Side-chain changes in an antibody against a DUF1540 protein

The target is a DUF1540 domain-containing protein from Eubacterium.

Target sequence: MTNLECNVKNCYYNKSSKCCRDGINVEGQDATVIDATYCGDFKEKTEGTTAQACHCNAGPEDTLDVSCEAKNCVFNDNSKCHADKITISGNGAKHESQTECGSFECGCK

Starting antibody Fv, numbered sequentially along each chain: VH: QVQLVQSGAEVKKPGASVKVSCKGSGYNFTEFPIHWVRQAPGQRLEWIGEITIAKNYAKYNQKFKGRVTLTVDISASTAYMELSSLRSEDTAVYYCARHGADYDNRHALLIWGQGTLVTVSS VL: DVVMTQSPLSLPVTPGEPASISCRSSQSLVDGRGNSRLNWYLQKPGQSPQLLIYGASNRASGVPDRFSGSGSGTDFTLKISRVEAEDVGVYYCMQTRTDPYTFGQGTKVEIK

Folding the sequences together gives this model.
């Protein structure tokens, strides 16, 4: 379980910089830079949609399950993120490719 | 109406470069990546790469290793694909494409340019 | 690279009869949410590819309901319940699960 701060305020699942989902998948299998990663669960919030349109039972969790396909990230272990905290960036995104895992660190060598 | 309109056909000699343009209209150009795909005569479609315009970040099929460059001119709503060190096997129709705008079709190339024939001959 | 294999490569059909095209991938196309990242395209003579099916089974907007897609993981099928003259062209499957994105060889559908 990883603490998540999501700065993508226009994501359907974003409530107070938290994610309403039980888990997310970070994509970017061959990523060596932050820009090559993205949140595969991003869904654009429709106009007029509020945090109450987010279908969380008790509101967003502080921690959630983060699957990660970015194999080069230092925090990736067996396709899971083991960082204590990560950030997701890309506020105003219209597509998942405009988001990114801001905590990505390449273990490239 | 969302459209991608490409530059006209080109004839090049081996070793030269070609730069194909793709102008997007009917949507906010920076909100979607542009993909490039080619098709040699009688052969399958082949993905070249994509540029995420909002990040100014391009990724490439390694087959084109160092020969392709994807760029964008945001003020002109135009993406460019430049292929250098041309060979006869680079003779193909080159397409630009954009994925769907809906969540459910976001992984599918929905909007395609009309294609640009590049002929490489000695 | 993920190899996409289509069968048959040529498919002569009689109008009004069904057609079926197979596509197999060398790796699973299932993403982290259980969706198969497999698309089907029709390229009519002299035209750009047209999206028919996305996510293995979802028809693109404006595509007639005689087209259907099925399968998951590595084995996929496109079916045309009653072929019409306007359906001639080359059909391609495409995977978007793993870079580089790859296409099948194509299946040429033509009226016999």
């Amino acid at each position: 379980m990883t603490n998540l701060e999501c700065n993508v305020k226009n994501c359907y699942y974003n409530k107070s910089s938290k994610c309403c989902r039980d888990g997310i998948n970070v994509e970017g299998q061959d990523a060596t830079v932050i820009d090559a990663t993205y949140c595969g669960d991003f869904k654009e919030k429709t106009e007029g949609t509020t945090a109450q349109a987010c279908h969380c039972n008790a509101g967003p969790e502080d921690t959630l399950d983060v699957s990660c396909e970015a194999k080069n990230c230092v925090f990736n272990d067996n396709s899971k993120c083991h960082a204590d905290k990560i950030t997701i960036s890309g506020n105003g995104a219209k597509h998942e490719s405009q988001t990114e895992c801001g905590s990505f660190e390449c273990g490239c060598k | 109406q969302v459209q991608l309109v490409q530059s006209g056909a080109e004839v090049k000699k081996p070793g030269a470069s070609v730069k194909v343009s793709c102008k997007g209209s009917g949507y906010n150009f920076t909100e979607f990546p542009i993909h490039w795909v080619r098709q040699a005569p009688g052969q399958r479609l082949e993905w070249i790469g994509e540029i995420t315009i909002a990040k100014n970040y391009a990724k490439y099929n390694q087959k084109f290793k160092g020969r392709v460059t994807l760029t964008v001119d945001i003020s002109a709503s135009t993406a460019y694909m430049e292929l250098s060190s041309l060979r006869s096997e680079d003779t193909a129709v080159y397409y630009c494409a954009r994925h769907g705008a809906d969540y459910d079709n976001r992984h599918a190339l929905l909007i395609w340019g009309q294609g640009t024939l590049v002929t490489v001959s000695s | 690279d993920v190899v996409m294999t289509q069968s048959p490569l040529s498919l002569p059909v009689t109008p009004g009869e069904p057609a079926s095209i197979s596509c197999r991938s060398s790796q699973s196309l299932v993403d982290g949410r259980g969706n198969s990242r497999l698309n089907w395209y029709l390229q009519k003579p002299g035209q750009s590819p047209q999206l028919l099916i996305y996510g293995a089974s979802n028809r693109a907007s404006g595509v007639p309901d005689r087209f259907s897609g099925s399968g998951s993981g590595t084995d996929f099928t496109l079916k045309i319940s009653r072929v019409e003259a306007e359906d001639v062209g080359v059909y391609y499957c495409m995977q978007t699960r793993t870079d580089p994105y790859t296409f099948g060889q194509g299946t040429k559908v033509e009226i016999k």

All structures and binding effects described here are predicted by computation, and none has been measured.

Q: The starting design is the first reference. What happens when heavy-chain His107, in CDR-H3, is changed to Thr?

A: Predicted binding is reduced, and His107 stays. In the reference, the histidine only grazes target Glu96. The variant cannot be placed reliably on the target, so its contacts are unknown. Threonine may be too short to reach the glutamate, but so marginal a contact does not fully explain the loss.

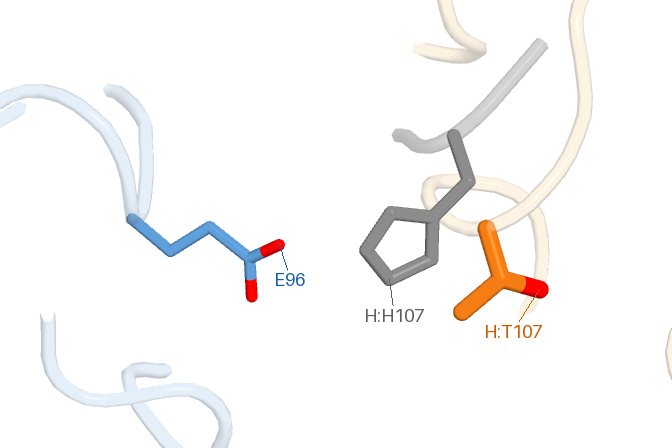
Heavy-chain His107 to Thr beside target Glu96, with the old side chain in gray, the new one in orange and the target in blue. Only one of the repeated predictions is pictured each time, with dashes for its possible hydrogen bonds; a bond that most other predictions lack is treated as absent in the text.

Q: How does a variant with heavy-chain Tyr103 to Ser, also in CDR-H3, compare?

A: It is disfavored by the calculation, so the reference stands. The tyrosine lies against target Phe42 and Lys43, where an aromatic ring can complement both another ring and the hydrocarbon stem of a lysine. Serine retains a hydroxyl but little of that surface. Lost packing is the likely cause, although the variant gives no dependable model of the complex.

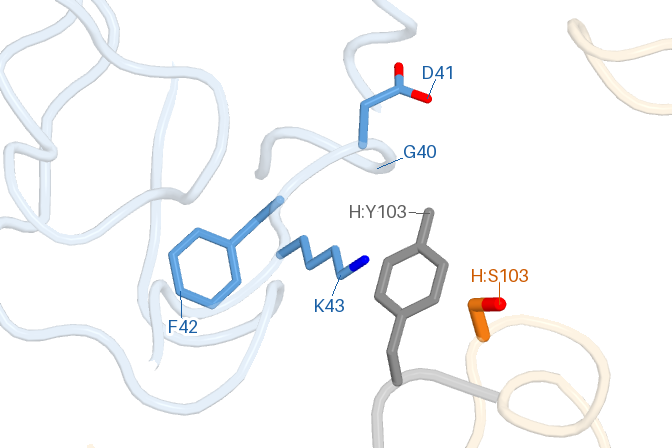
Heavy-chain Tyr103 to Ser, with target Gly40, Asp41, Phe42 and Lys43.

Q: What is the effect of heavy-chain Tyr57 to Lys, in CDR-H2?

A: Predicted binding is greatly reduced, and the change is dropped. Tyr57 covers target Val33, Asp35 and Ala36, a patch with two small nonpolar side chains. Lysine could in principle pair with the aspartate, but a flexible, charged chain is probably a poor substitute for a flat ring here. Where the lysine would sit is unresolved.

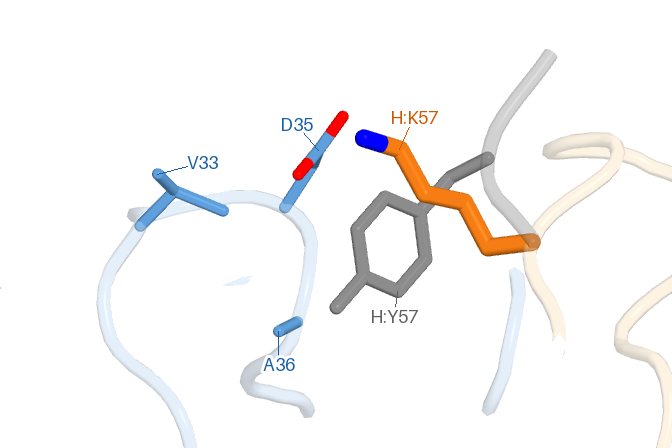
Heavy-chain Tyr57 to Lys, with target Val33, Asp35 and Ala36.

Q: In CDR-L3, what follows from changing light-chain Arg97 to Asp?

A: The calculation disfavors it, and the arginine is retained. Arg97 forms a salt bridge with target Glu69. Aspartate is shorter and carries the same charge as that glutamate, so it cannot preserve the pair and might be repelled. This is an inference from chemistry, since the variant's binding geometry is uncertain.

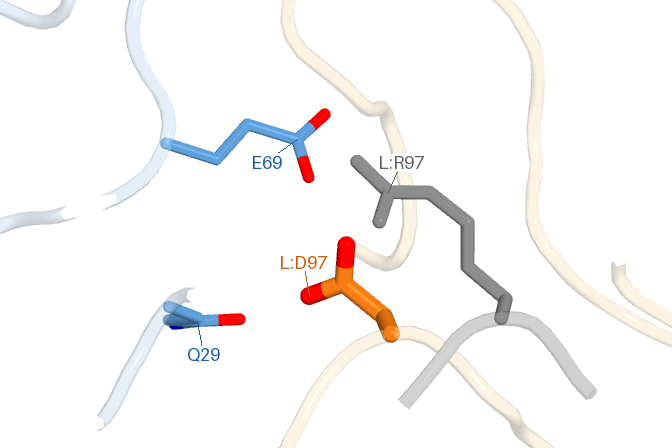
Light-chain Arg97 to Asp, with target Gln29 and Glu69.

Q: How does light-chain Arg37 to Ile, in CDR-L1, fare?

A: Predicted binding is reduced, leaving the reference as it is. This arginine pairs with another acidic residue, target Glu27. Isoleucine offers a carboxylate neither a positive charge nor a side-chain hydrogen bond. No trustworthy structure emerges for the variant, but the result suggests that removing a salt bridge can be costly even without reversing the charge.

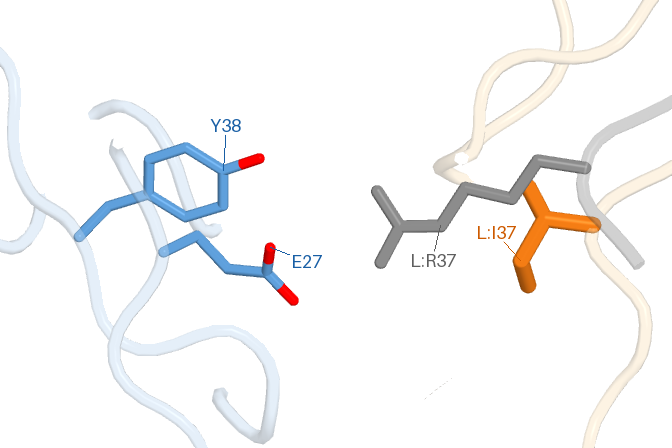
Light-chain Arg37 to Ile, with target Glu27 and Tyr38.

Q: What does the calculation make of heavy-chain Tyr57 to Asp?

A: The variant is strongly disfavored, and Tyr57 remains. Aspartate lacks the ring that rests on target Val33, Asp35 and Ala36, and it could bring a negative charge close to that of target Asp35. Its own contacts cannot be assigned with confidence. Since lysine and aspartate both bring large predicted losses, the shared cause is probably the exchange of an aromatic surface for a charged group of either sign.

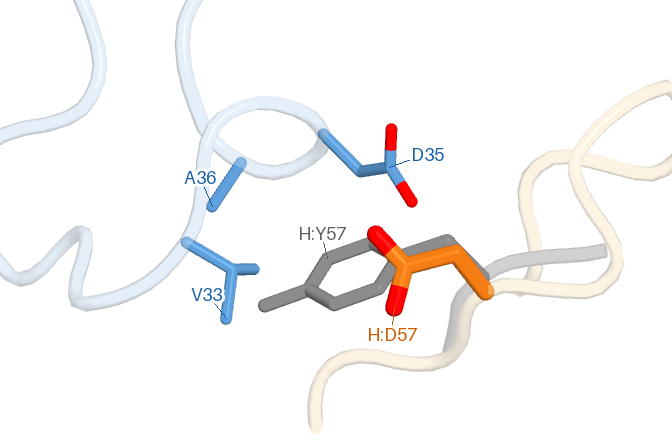
Heavy-chain Tyr57 to Asp, overlaid on the reference pose, with target Val33, Asp35 and Ala36.

Q: In CDR-H1, what happens with heavy-chain Glu31 to Met?

A: Predicted binding is reduced, so the change is not kept. Glu31 rests against target Lys94. The model shows no salt bridge between them, but an acidic group near a lysine may still provide some attraction. Methionine has a similar reach without the charge or strong polarity, which may account for the loss. The variant's placement is too uncertain to check this.

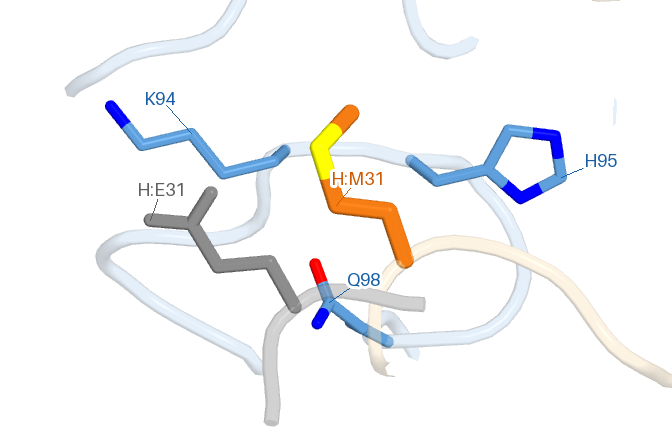
Heavy-chain Glu31 to Met, with target Lys94, His95 and Gln98.

Q: How does heavy-chain Glu31 to Leu compare with the reference?

A: It is disfavored by the calculation and set aside. Leucine replaces the acidic neighbor of target Lys94 with a branched hydrocarbon, and no reliable complex is obtained. Together with methionine, it suggests that hydrophobic bulk alone does not suit this position.

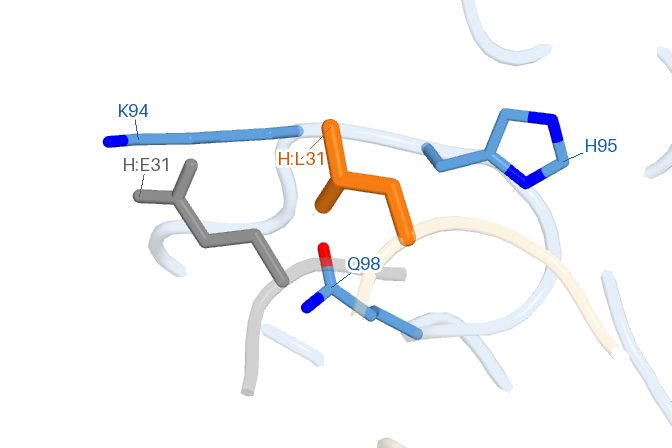
Heavy-chain Glu31 to Leu, with target Lys94, His95 and Gln98.

Q: What is the result of heavy-chain Lys55 to His, in CDR-H2?

A: Predicted binding is sharply reduced, and the lysine stays. Lys55 hydrogen-bonds to the backbone of target Asp35, Thr37, Ser97 and Thr99 while lying against target Asp35 and Gln98. It thus links two stretches of the target that are far apart in sequence. An ammonium group on a long, flexible stem is well suited to a cluster of backbone carbonyls. The shorter, rigid and mostly neutral histidine probably cannot reproduce that arrangement, though its position is not established.

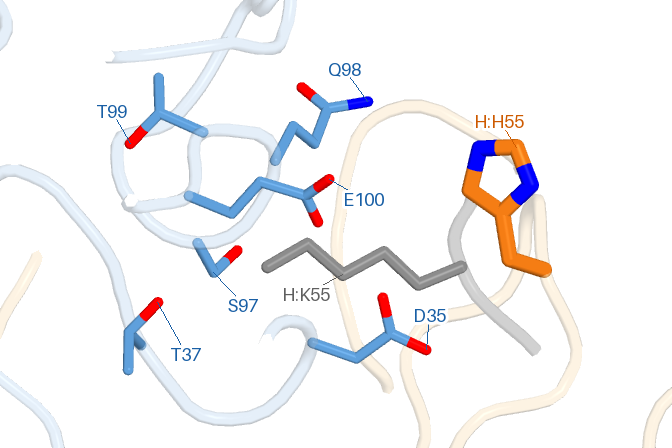
Heavy-chain Lys55 to His, overlaid on the reference pose, with target Asp35, Thr37, Ser97, Gln98 and Thr99.

Q: What happens when heavy-chain Glu31 is changed to Tyr?

A: Predicted binding is essentially unchanged, and the reference keeps Glu31. Tyrosine lies against target Lys94, as glutamate does, so a negative charge is not required here. Its ring and polar hydroxyl may accommodate the lysine in a way that methionine and leucine do not.

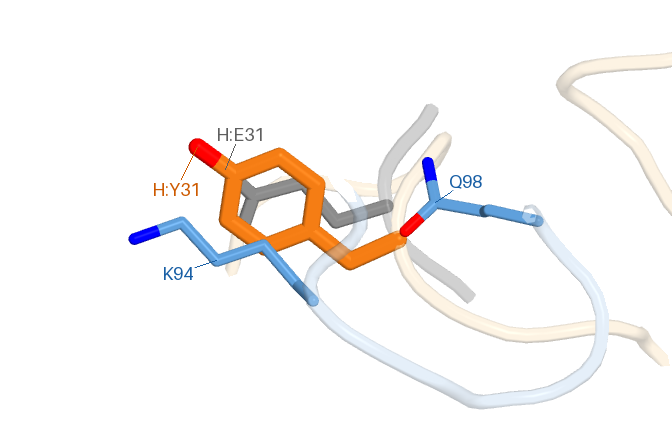
Heavy-chain Glu31 to Tyr, with target Lys94 and Gln98.

Q: At the start of CDR-H3, what does heavy-chain His99 to Val do?

A: Predicted binding is improved, and this variant becomes the reference. Both the old histidine and the new valine sit against target His95, so the contacts alone do not explain the gain. A compact nonpolar side chain may fit more easily there, or its branching may help steady the base of the loop.

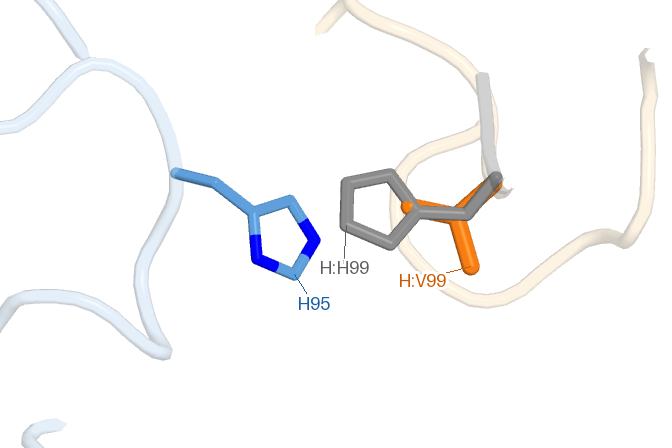
Heavy-chain His99 to Val, with target His95.

Q: With heavy-chain Val99 in place, how does heavy-chain Tyr103 to Thr fare?

A: The calculation strongly disfavors it, and Tyr103 is retained. Threonine has a methyl group more than serine but is still much smaller than the ring that meets target Phe42 and Lys43. The variant has no well-defined bound arrangement, yet both changes point to a need for a broad packing surface. They are judged against different references, so the sizes of their losses do not directly rank threonine against serine.

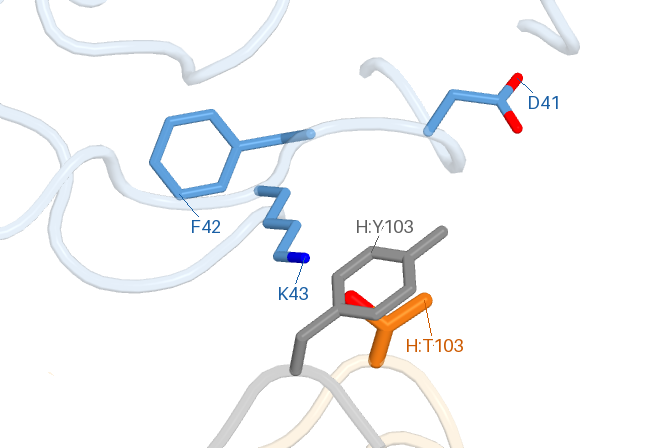
Heavy-chain Tyr103 to Thr, with target Asp41, Phe42 and Lys43.

Q: What is the effect of light-chain Arg33 to Asn, in CDR-L1?

A: Predicted binding is about the same, and the change is not carried forward. Arg33 lies against target Asp41, forms a salt bridge with it and hydrogen-bonds to the backbone of target Gly23, but it also sits near the positive charge of target Arg21. Asparagine instead hydrogen-bonds to both Arg21 and Asp41 of the target. Elsewhere, heavy-chain Tyr103 gains contact with target Asp41, and light-chain Asp99 gains a backbone hydrogen bond with target Gln29. The new contacts and the relief of repulsion appear to balance what is lost.

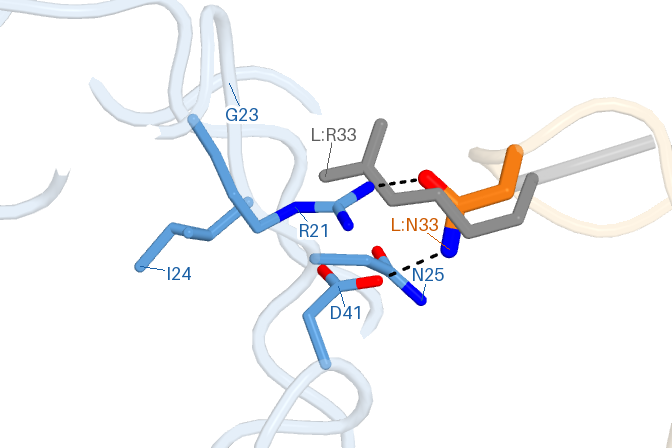
Light-chain Arg33 to Asn, with target Arg21, Gly23 and Asp41.

Q: One position earlier in that loop, what comes of light-chain Gly32 to Phe?

A: It is favored by the calculation and joins heavy-chain Val99 in the reference. Glycine makes no persistent contact with the target, whereas phenylalanine reaches target Asn25 and Ser67, both in strands. Polar residues can also offer a surface for a ring to lie on, and this added packing probably accounts for the gain.

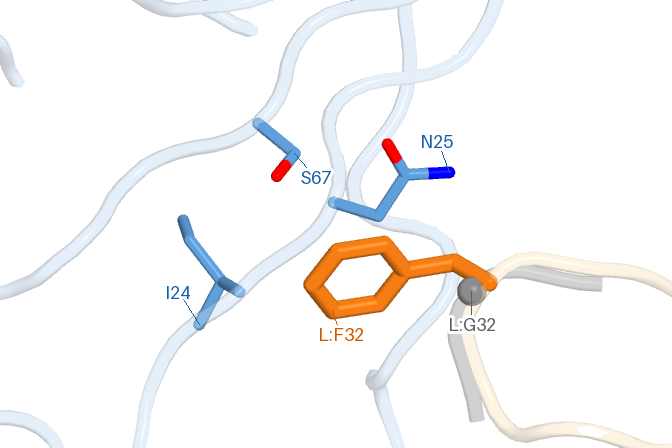
Light-chain Gly32 to Phe, with target Ile24, Asn25 and Ser67.

Q: Against this reference, how does heavy-chain Glu31 to Asp compare?

A: Predicted binding is improved, and the change is kept. Aspartate preserves the negative charge and the contact with target Lys94 on a side chain one methylene shorter. Next to it, heavy-chain Thr30 gains a backbone hydrogen bond with target Gln98. The shorter side chain may let CDR-H1 settle more snugly against the target.

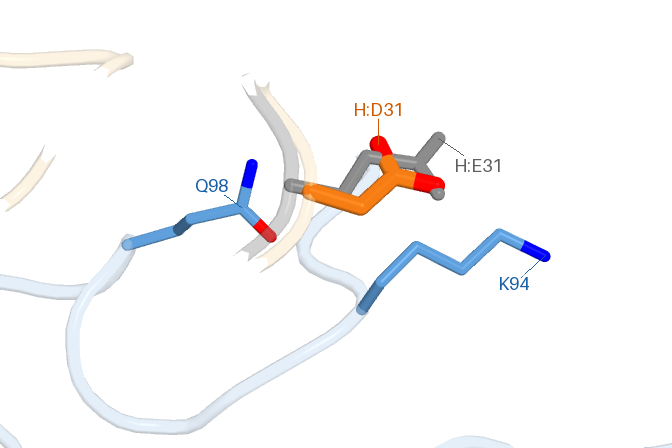
Heavy-chain Glu31 to Asp, with target Lys94 and Gln98.

The best design of the series combines heavy-chain His99 to Val, light-chain Gly32 to Phe and heavy-chain Glu31 to Asp. The calculation strongly favors it over the start, and its interface is predicted with moderate confidence.

Its sequence: VH: QVQLVQSGAEVKKPGASVKVSCKGSGYNFTDFPIHWVRQAPGQRLEWIGEITIAKNYAKYNQKFKGRVTLTVDISASTAYMELSSLRSEDTAVYYCARVGADYDNRHALLIWGQGTLVTVSS VL: DVVMTQSPLSLPVTPGEPASISCRSSQSLVDFRGNSRLNWYLQKPGQSPQLLIYGASNRASGVPDRFSGSGSGTDFTLKISRVEAEDVGVYYCMQTRTDPYTFGQGTKVEIK

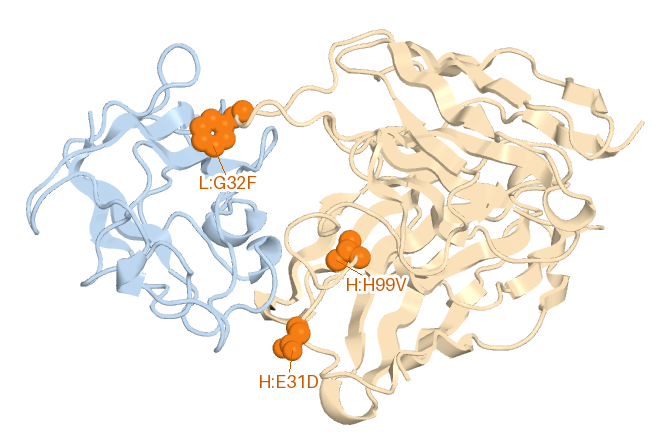
The whole final complex, with the target in pale blue, the antibody in pale orange and the side chains that differ from the start as orange spheres.

Against this target, the predictions favor a heavy chain with Lys55 reaching the target backbone and with aromatic rings at two sites: Tyr57 over target Val33, Asp35 and Ala36, and Tyr103 against target Phe42 and Lys43. Changes at these positions bring the largest predicted losses. They also favor a compact heavy-chain Val99 beside target His95, a short acidic heavy-chain Asp31 beside target Lys94, and heavy-chain His107, which hydrogen-bonds to target Glu96 in the final model. Heavy-chain Arg106 forms a salt bridge with the same glutamate, although no variant tests it.

On the light chain, the predictions favor positive Arg37 and Arg97 opposite target Glu27 and Glu69, and the ring of Phe32 against target Asn25 and Ser67. Light-chain position 33 accepts either arginine or asparagine. The changes to avoid, by these calculations, are histidine at heavy-chain 55, charged residues at heavy-chain 57, small hydroxyl side chains at heavy-chain 103, threonine at heavy-chain 107, purely hydrophobic side chains at heavy-chain 31, and loss of the light-chain salt bridges to the target's glutamates.